Client: What does the starting design look like on its target, copper resistance protein C from Idiomarinaceae?

The target sequence is: MKNLLKVALGAAMLLSISAHAHDELISSTPGDGTLLTASPSQIKLTFSGEVRLISVELLSDSGDTQALDFTMSRTAQAVKEIPVADDLSAGTYTVEWRAMSSDSHRMSGAFSFEVK

The starting 93-residue minibinder is: SLLEALIKQYGGSFTSKQVRDILYKVLKERIKDLGLSPEVQKEAEKELKKMIRKMIPDDEDEVFEPPILAELNESLHYIIMRRIRRIKRKLNQ

Predicted structure:
């Protein structure tokens, strides 16, 4: 059983296999590539499994950091809501995030949205 | 590295206060090594302290393990390097 599992997992490991494993961001609010008509009050991240969100940063198109009220959670969570401290002016914004899955794998990603 | 030495000193788990003290100490030294002007360095250290306290508030019940501390260190380093560029612009440096 161990050897059979190693063969199957070996091939899959080369392809970042568990694309649907516990370490994916599956949705966000604002959604990636969306256009908003008002400044969002929060960033909501939903993961495929429980993760511990390590950092999140909100950047304007000039690369300037926008204020988020982010505090690390004590426990791993599948859903994290991060208040946006100040209203965002019109423009394009990028959210960068880093997390650690419950099995101690590092995760990171980014998505963008626009405010009219 | 300084981070590894401090991790060994504390025996493998950390309170929020210990995490903040360790991260500030380690990252302050990394900032110092950049050779920034005294004005920029002072402002970067102030910003770093503010960032750490906001992300990791006082919570006597919170316990951190070394992998989380290492990831926090790398994440904060990445962020502070970006904010140093903004600090230089604000100070006309």
């Amino acid at each position: 059983m161990k050897n059979l599992l190693k063969v199957a997992l070996g091939a899959a490991m080369l392809l970042s296999i568990s694309a649907h494993a516990h370490d994916e961001l599956i949705s966000s609010t604002p959604g990636d590539g969306t256009l908003l008509t008002a400044s969002p009050s929060q960033i909501k991240l939903t993961f495929s499994g429980e993760v511990r969100l390590i950092s999140v940063e909100l950047l304007s198109d000039s690369g300037d950091t926008q204020a988020l009220d982010f505090t690390m959670s004590r426990t791993a969570q599948a859903v994290k809501e991060i208040p946006v401290a100040d209203d965002l002016s019109a423009g394009t914004y990028t959210v960068e995030w880093r997390a650690m899955s419950s099995d101690s794998h590092r995760m990171s990603g980014a998505f963008s949205f626009e405010v009219k | 590295s300084l981070l590894e030495a401090l991790i060994k000193q504390y025996g493998g788990s950390f309170t929020s206060k210990q995490v903040r003290d360790i991260l500030y100490k380690v990252l302050k030294e990394r900032i110092k090594d950049l050779g920034l002007s005294p004005e920029v360095q002072k402002e970067a250290e102030k910003e770093l302290k503010k960032m750490i306290r906001k992300m990791i508030p006082d919570d006597e019940d919170e316990v951190f393990e070394p992998p989380i501390l290492a990831e926090l260190n790398e994440s904060l380093h990445y962020i502070i390097m970006r904010r140093i560029r903004r600090i230089k612009r604000k100070l006309n440096q």

Consultant: Its helix 4 lies across the target's strands, with nonpolar side chains on the target's Ile54, Met72 and Met100, and arginines pairing with the target's Glu57, Asp64 and Glu96. Helix 3 and the following acidic loop meet the target's loop from Leu68 to Arg74. All structures and outcomes here come from structure prediction, and no binding was measured.

Client: What happens with p.Glu71Phe, in helix 4?

Consultant: It brings a large predicted gain and becomes the baseline. The glutamate lay against the target's Ile54, Met100 and Arg106 and paired with Arg98. The ring touches all of these plus Ala99, while binder Glu74 picks up a salt bridge to Arg106. This largely nonpolar patch probably prefers an aromatic cover to a charge.

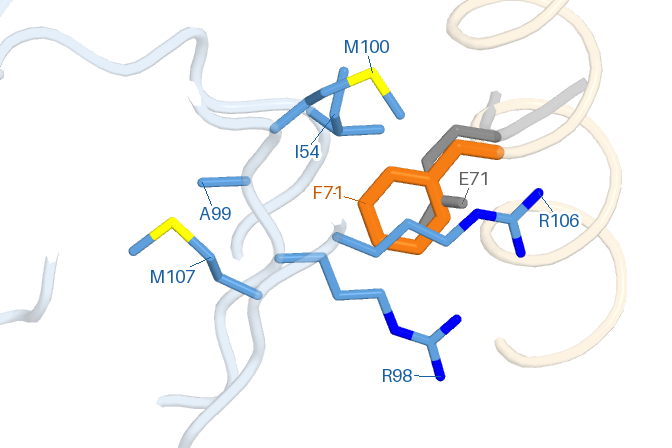
The p.Glu71Phe swap beside target Ile54, Arg98, Ala99, Met100 and Arg106, with the old side chain gray, the new one orange and target residues blue. Throughout, dashed lines are the polar contacts of just the one model drawn; the text follows the consensus of the predictions, so the two can differ.

Client: And p.Phe64Gln, in the loop?

Consultant: That underperforms in silico. Phenylalanine only grazes the target's Arg52 and Met72, yet glutamine's hydrogen bond to Arg52 seems a poor substitute for that nonpolar cover.

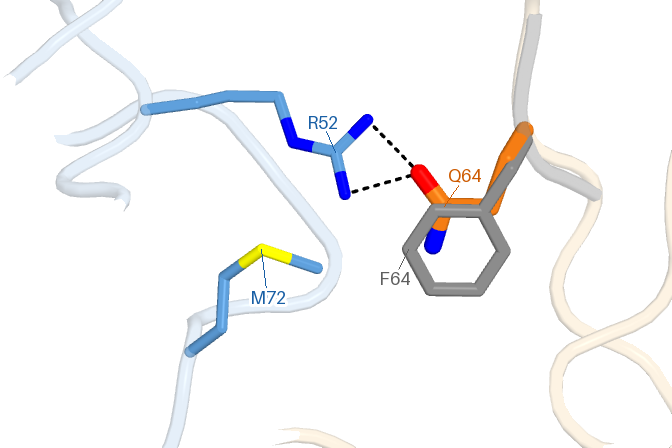
Binder p.Phe64Gln with target Arg52 and Met72.

Client: How about p.Ile56Phe/p.Ser75Asn?

Consultant: The pair is a predicted loss. In the loop, Phe56 presses on the target's Met72, which isoleucine only brushed. In helix 4, Asn75 keeps serine's hydrogen bond to the target's Arg98 and adds packing. But other contacts go, including binder Glu62's salt bridge to target Arg52. Neither swap can be blamed alone.

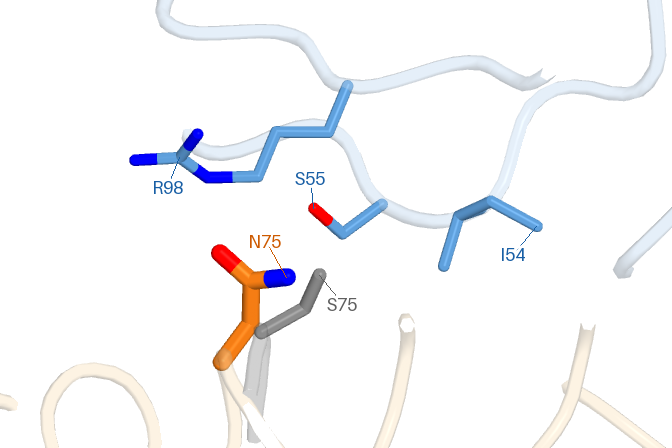
The p.Ser75Asn swap near target Ile54, Ser55 and Arg98.

Client: What does p.Ile68Leu do in helix 4?

Consultant: It makes no real difference in silico, so isoleucine stays. Leucine keeps contact with the target's Met100 and trades Ile54 for Arg52, while binder Met55 loses some packing. Either aliphatic shape appears acceptable.

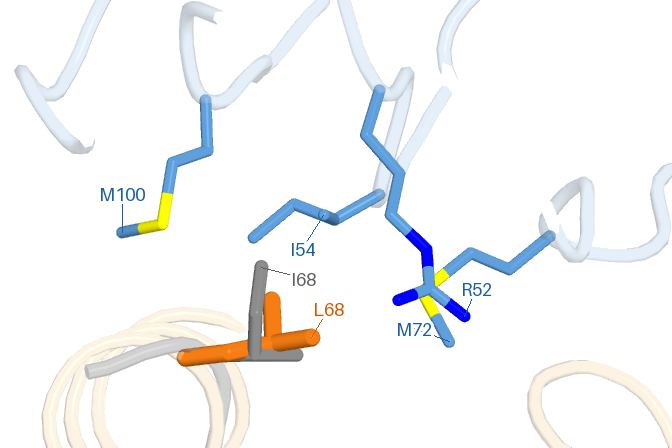
Binder p.Ile68Leu among target Arg52, Ile54, Met72 and Met100.

Client: And p.Ile79Val, further along that helix?

Consultant: The predicted loss is large. Both side chains rest on the target's Glu57, though binder Lys54 loses a backbone hydrogen bond to target Thr71. The missing methyl group may loosen the fit, but the contacts hardly explain so big a drop.

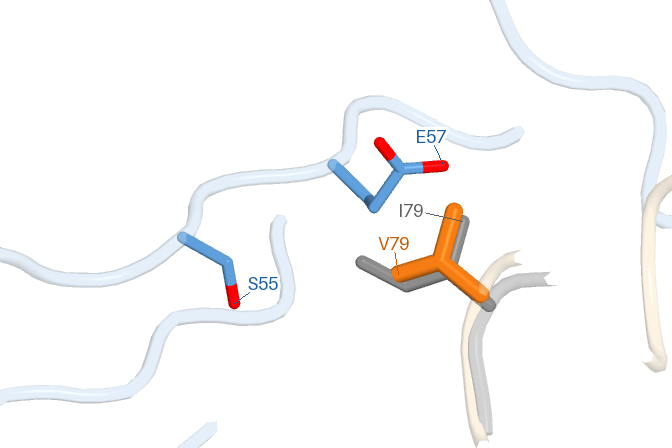
The p.Ile79Val swap next to target Ser55 and Glu57.

Client: What about p.Leu76Tyr, also in helix 4?

Consultant: This variant outperforms the baseline in silico and replaces it. Leucine had no stable contact, whereas tyrosine just reaches the target's Ile54 and Met72. It may extend the nonpolar cover, although such light contact is a thin explanation, and binder Met55 slips off target Ser55.

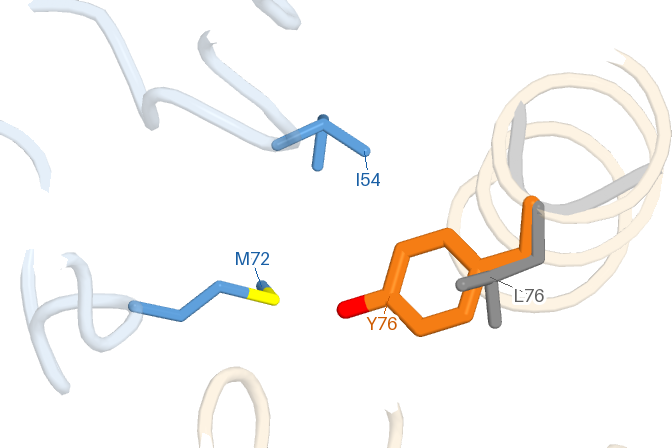
Binder p.Leu76Tyr with target Ile54 and Met72.

Client: How does p.Ile79Arg fare?

Consultant: It underperforms heavily in silico. Arginine adds a salt bridge to isoleucine's packing on the target's Glu57, but the binder loses contacts with target Thr71 and Arg98. Taken with valine, this suggests that isoleucine's particular size and shape help seat the helix.

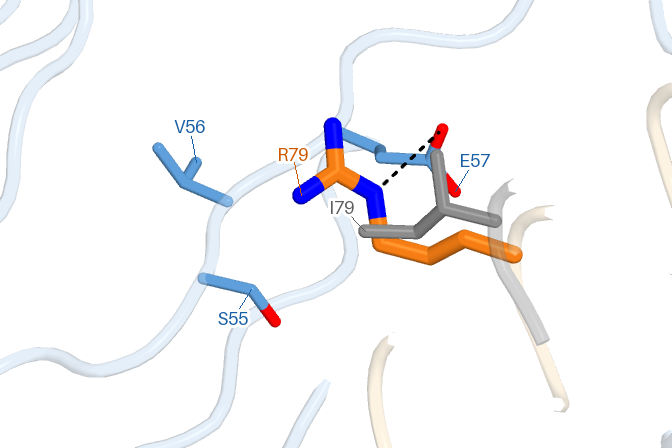
The p.Ile79Arg swap beside target Ser55, Val56 and Glu57.

Client: And p.Asp61Asn, in the loop?

Consultant: The prediction is essentially unchanged, and so is the baseline. Aspartate's salt bridge to the target's Arg74 fades to a faint touch, so that pairing looks dispensable.

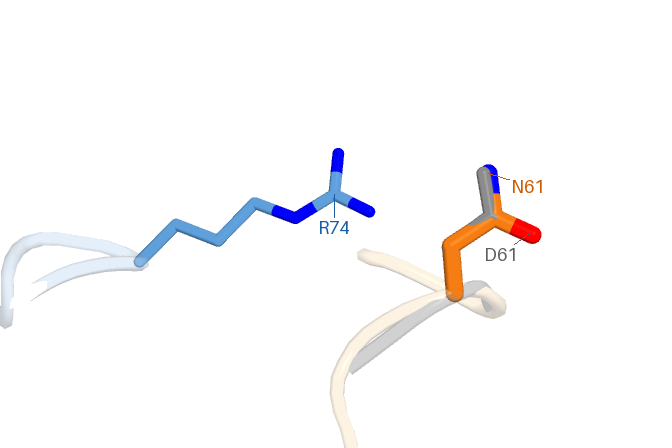
Binder p.Asp61Asn with target Arg74.

Client: What about nearby p.Asp59Glu?

Consultant: It is neutral in silico and is not kept. The longer acid leans on the target's Arg74 instead of forming a salt bridge, apparently at little cost.

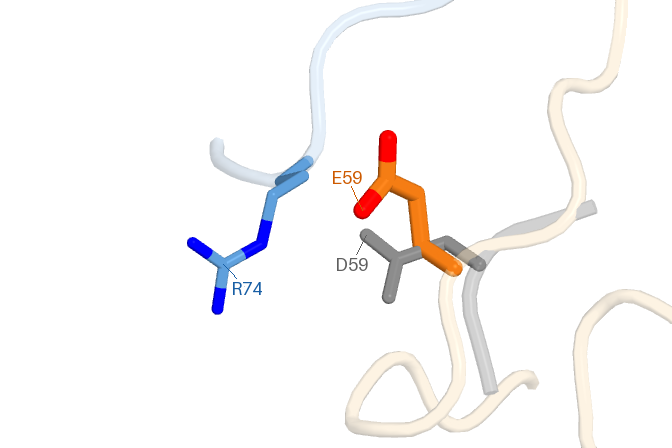
The p.Asp59Glu swap beside target Arg74.

Client: What comes of p.Met55Glu/p.Glu62Gln?

Consultant: Together they give a predicted gain and form the new baseline. In helix 3, Glu55 keeps the backbone hydrogen bond to the target's Met72 and adds packing on Phe70. In the loop, Gln62 stays against the target's Arg74 but exchanges a salt bridge to Arg52 for a hydrogen bond to Ser73's backbone. Binder Phe64 also settles onto target Met72, while binder Ser75 loosens from target Arg98. A closer fit along the target's loop may be responsible, but the credit cannot be divided.

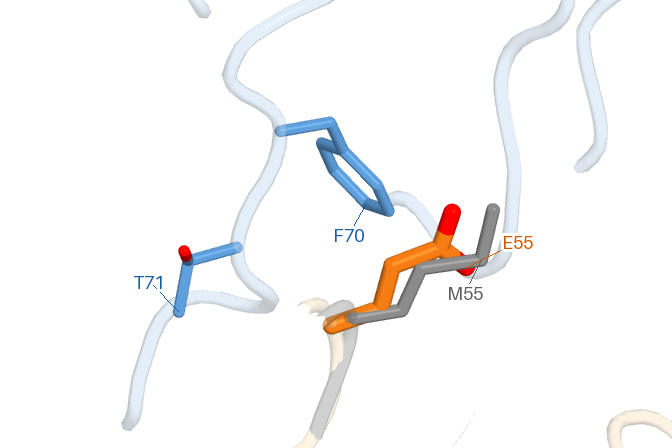
The p.Met55Glu swap near target Phe70 and Thr71, with the old binder overlaid on the new pose.

Client: And p.Leu72Ile, in helix 4?

Consultant: It comes out level in silico, so leucine remains. Both isomers sit on the target's Ile54 and Met72, and extra contacts from neighbouring binder residues bring no evident benefit.

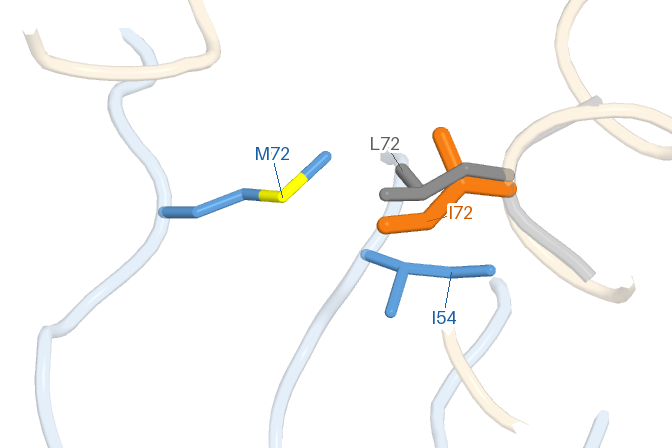
Binder p.Leu72Ile against target Ile54 and Met72.

Client: How about p.Ser75Gln?

Consultant: That is a large predicted loss. Serine skims the target's Ile54, Ser55 and Arg98. Glutamine hydrogen-bonds to Arg98 and lies against it, while binder Tyr78 loses its contact there. Since the asparagine variant also fell back, albeit with a second swap, room here is probably limited.

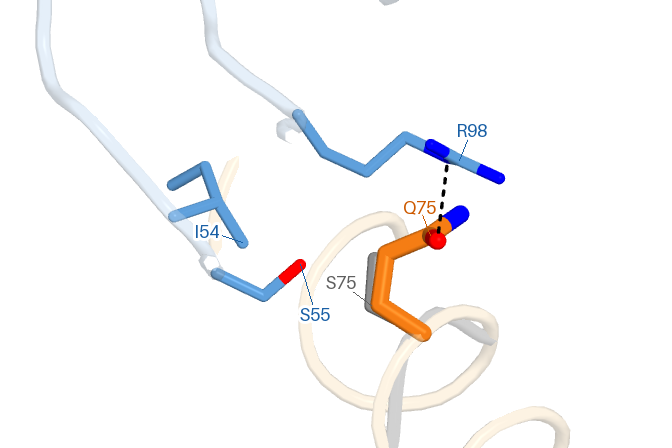
The p.Ser75Gln swap by target Ile54, Ser55 and Arg98, with the old binder overlaid on the new pose.

Client: What does p.Glu60Asp do?

Consultant: There is no appreciable predicted change, and glutamate stays. Neither acid makes lasting contact with the target from this loop position.

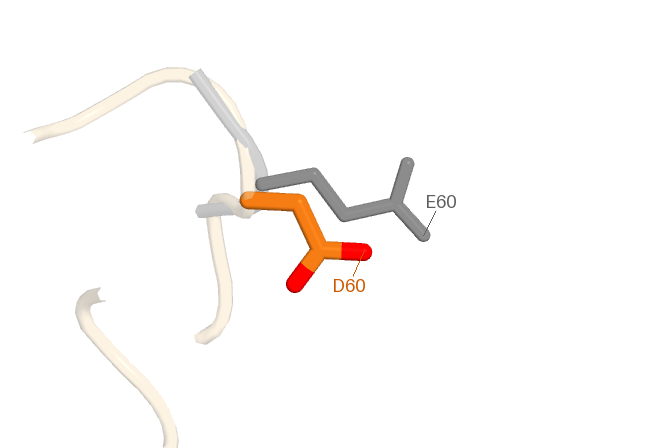
Binder p.Glu60Asp, with no target residue close enough to draw.

Client: And p.Gln62Glu/p.Tyr78Arg?

Consultant: The combination underperforms in silico. Glu62 regains the salt bridge to the target's Arg52 but gives up the bond to Ser73. In helix 4, Tyr78 rested on the target's Arg98, and arginine puts a like charge beside it. Repulsion is plausible, though either swap could contribute.

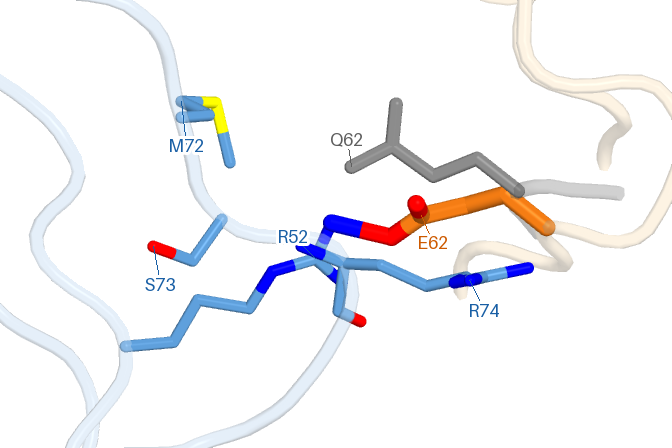
The p.Gln62Glu swap with target Arg52, Met72, Ser73 and Arg74.

Client: What about p.Arg83Glu, in helix 4?

Consultant: A large predicted loss follows. Arginine's salt bridge to the target's Glu57 disappears, glutamate finds no steady partner, and the binder adopts a different pose. Positive charge facing this acidic patch probably helps hold the helix in place.

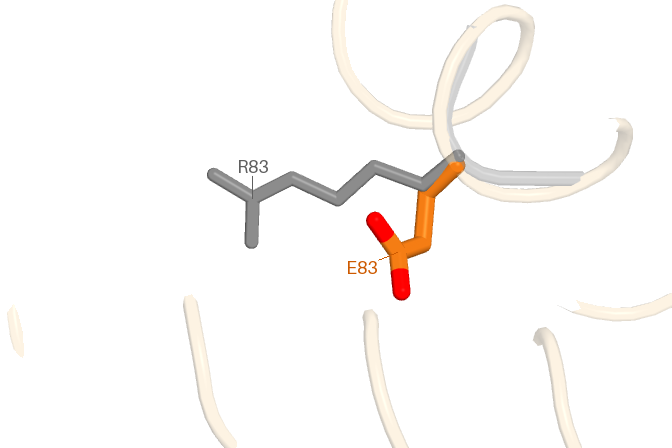
Binder p.Arg83Glu, with the old binder overlaid on the new pose and no target residue close enough to draw.

Client: And p.Lys54Val, in helix 3?

Consultant: It roughly ties in silico and is not adopted. Lysine pairs with the target's Asp69 and hydrogen-bonds to Leu68 and Thr71, while valine merely brushes Phe70 and Thr71. Those polar links seem to add little, perhaps because water competes for them.

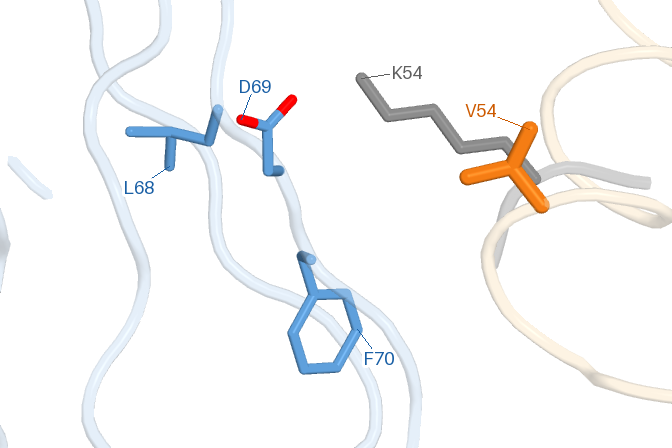
The p.Lys54Val swap near target Leu68, Asp69 and Phe70.

Client: How does p.Phe64Lys do?

Consultant: It underperforms by a wide margin in silico. Phenylalanine now lies firmly on the target's Arg52 and Met72, and with lysine no reliable pose emerges. As with glutamine, losing the ring probably hurts, and a positive charge near Arg52 may compound that.

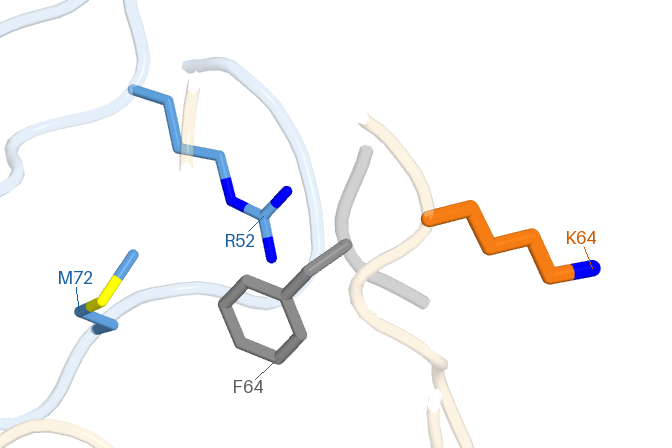
Binder p.Phe64Lys by target Arg52 and Met72, with the variant overlaid on the earlier design's pose.

Client: Which design comes out best?

Consultant: The one carrying p.Met55Glu/p.Glu62Gln/p.Glu71Phe/p.Leu76Tyr, a large predicted gain over the start with a confidently modelled interface.

Its sequence is: SLLEALIKQYGGSFTSKQVRDILYKVLKERIKDLGLSPEVQKEAEKELKKMIRKEIPDDEDQVFEPPILAFLNESYHYIIMRRIRRIKRKLNQ

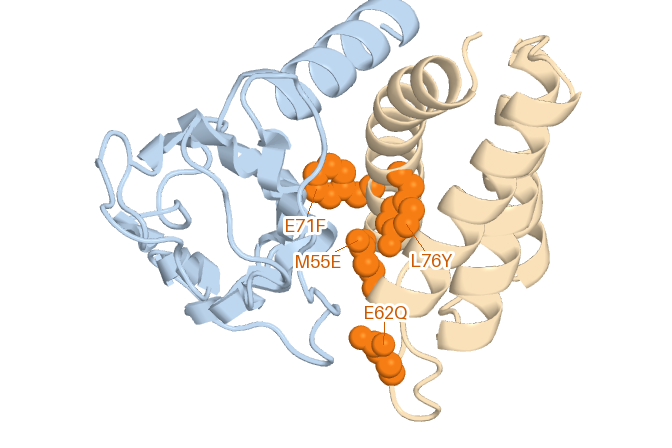
The final complex, with the target pale blue, the binder pale orange and side chains that differ from the start as orange spheres.

Client: So what does this target want from a binder?

Consultant: The predictions favor nonpolar cover over the target's Ile54, Met72 and Met100: aromatic rings at binder positions 64, 71 and 76, with leucine or isoleucine at 68 and 72. They also favor a small serine at 75, isoleucine at 79, and Arg83 facing the target's Glu57. Binder Arg82, Arg86 and Arg89 meet the same acidic region, though their importance is untested. Glu55 and Gln62 are favored as a pair, while the salt bridges from binder positions 54, 59 and 61 each look optional.

The predictions argue against polar replacements at binder position 64, more bulk at 75, valine or arginine at 79, an acid at 83 and, tentatively, a positive charge at 78. A new hydrogen bond or salt bridge does not appear to make up for a poorer fit.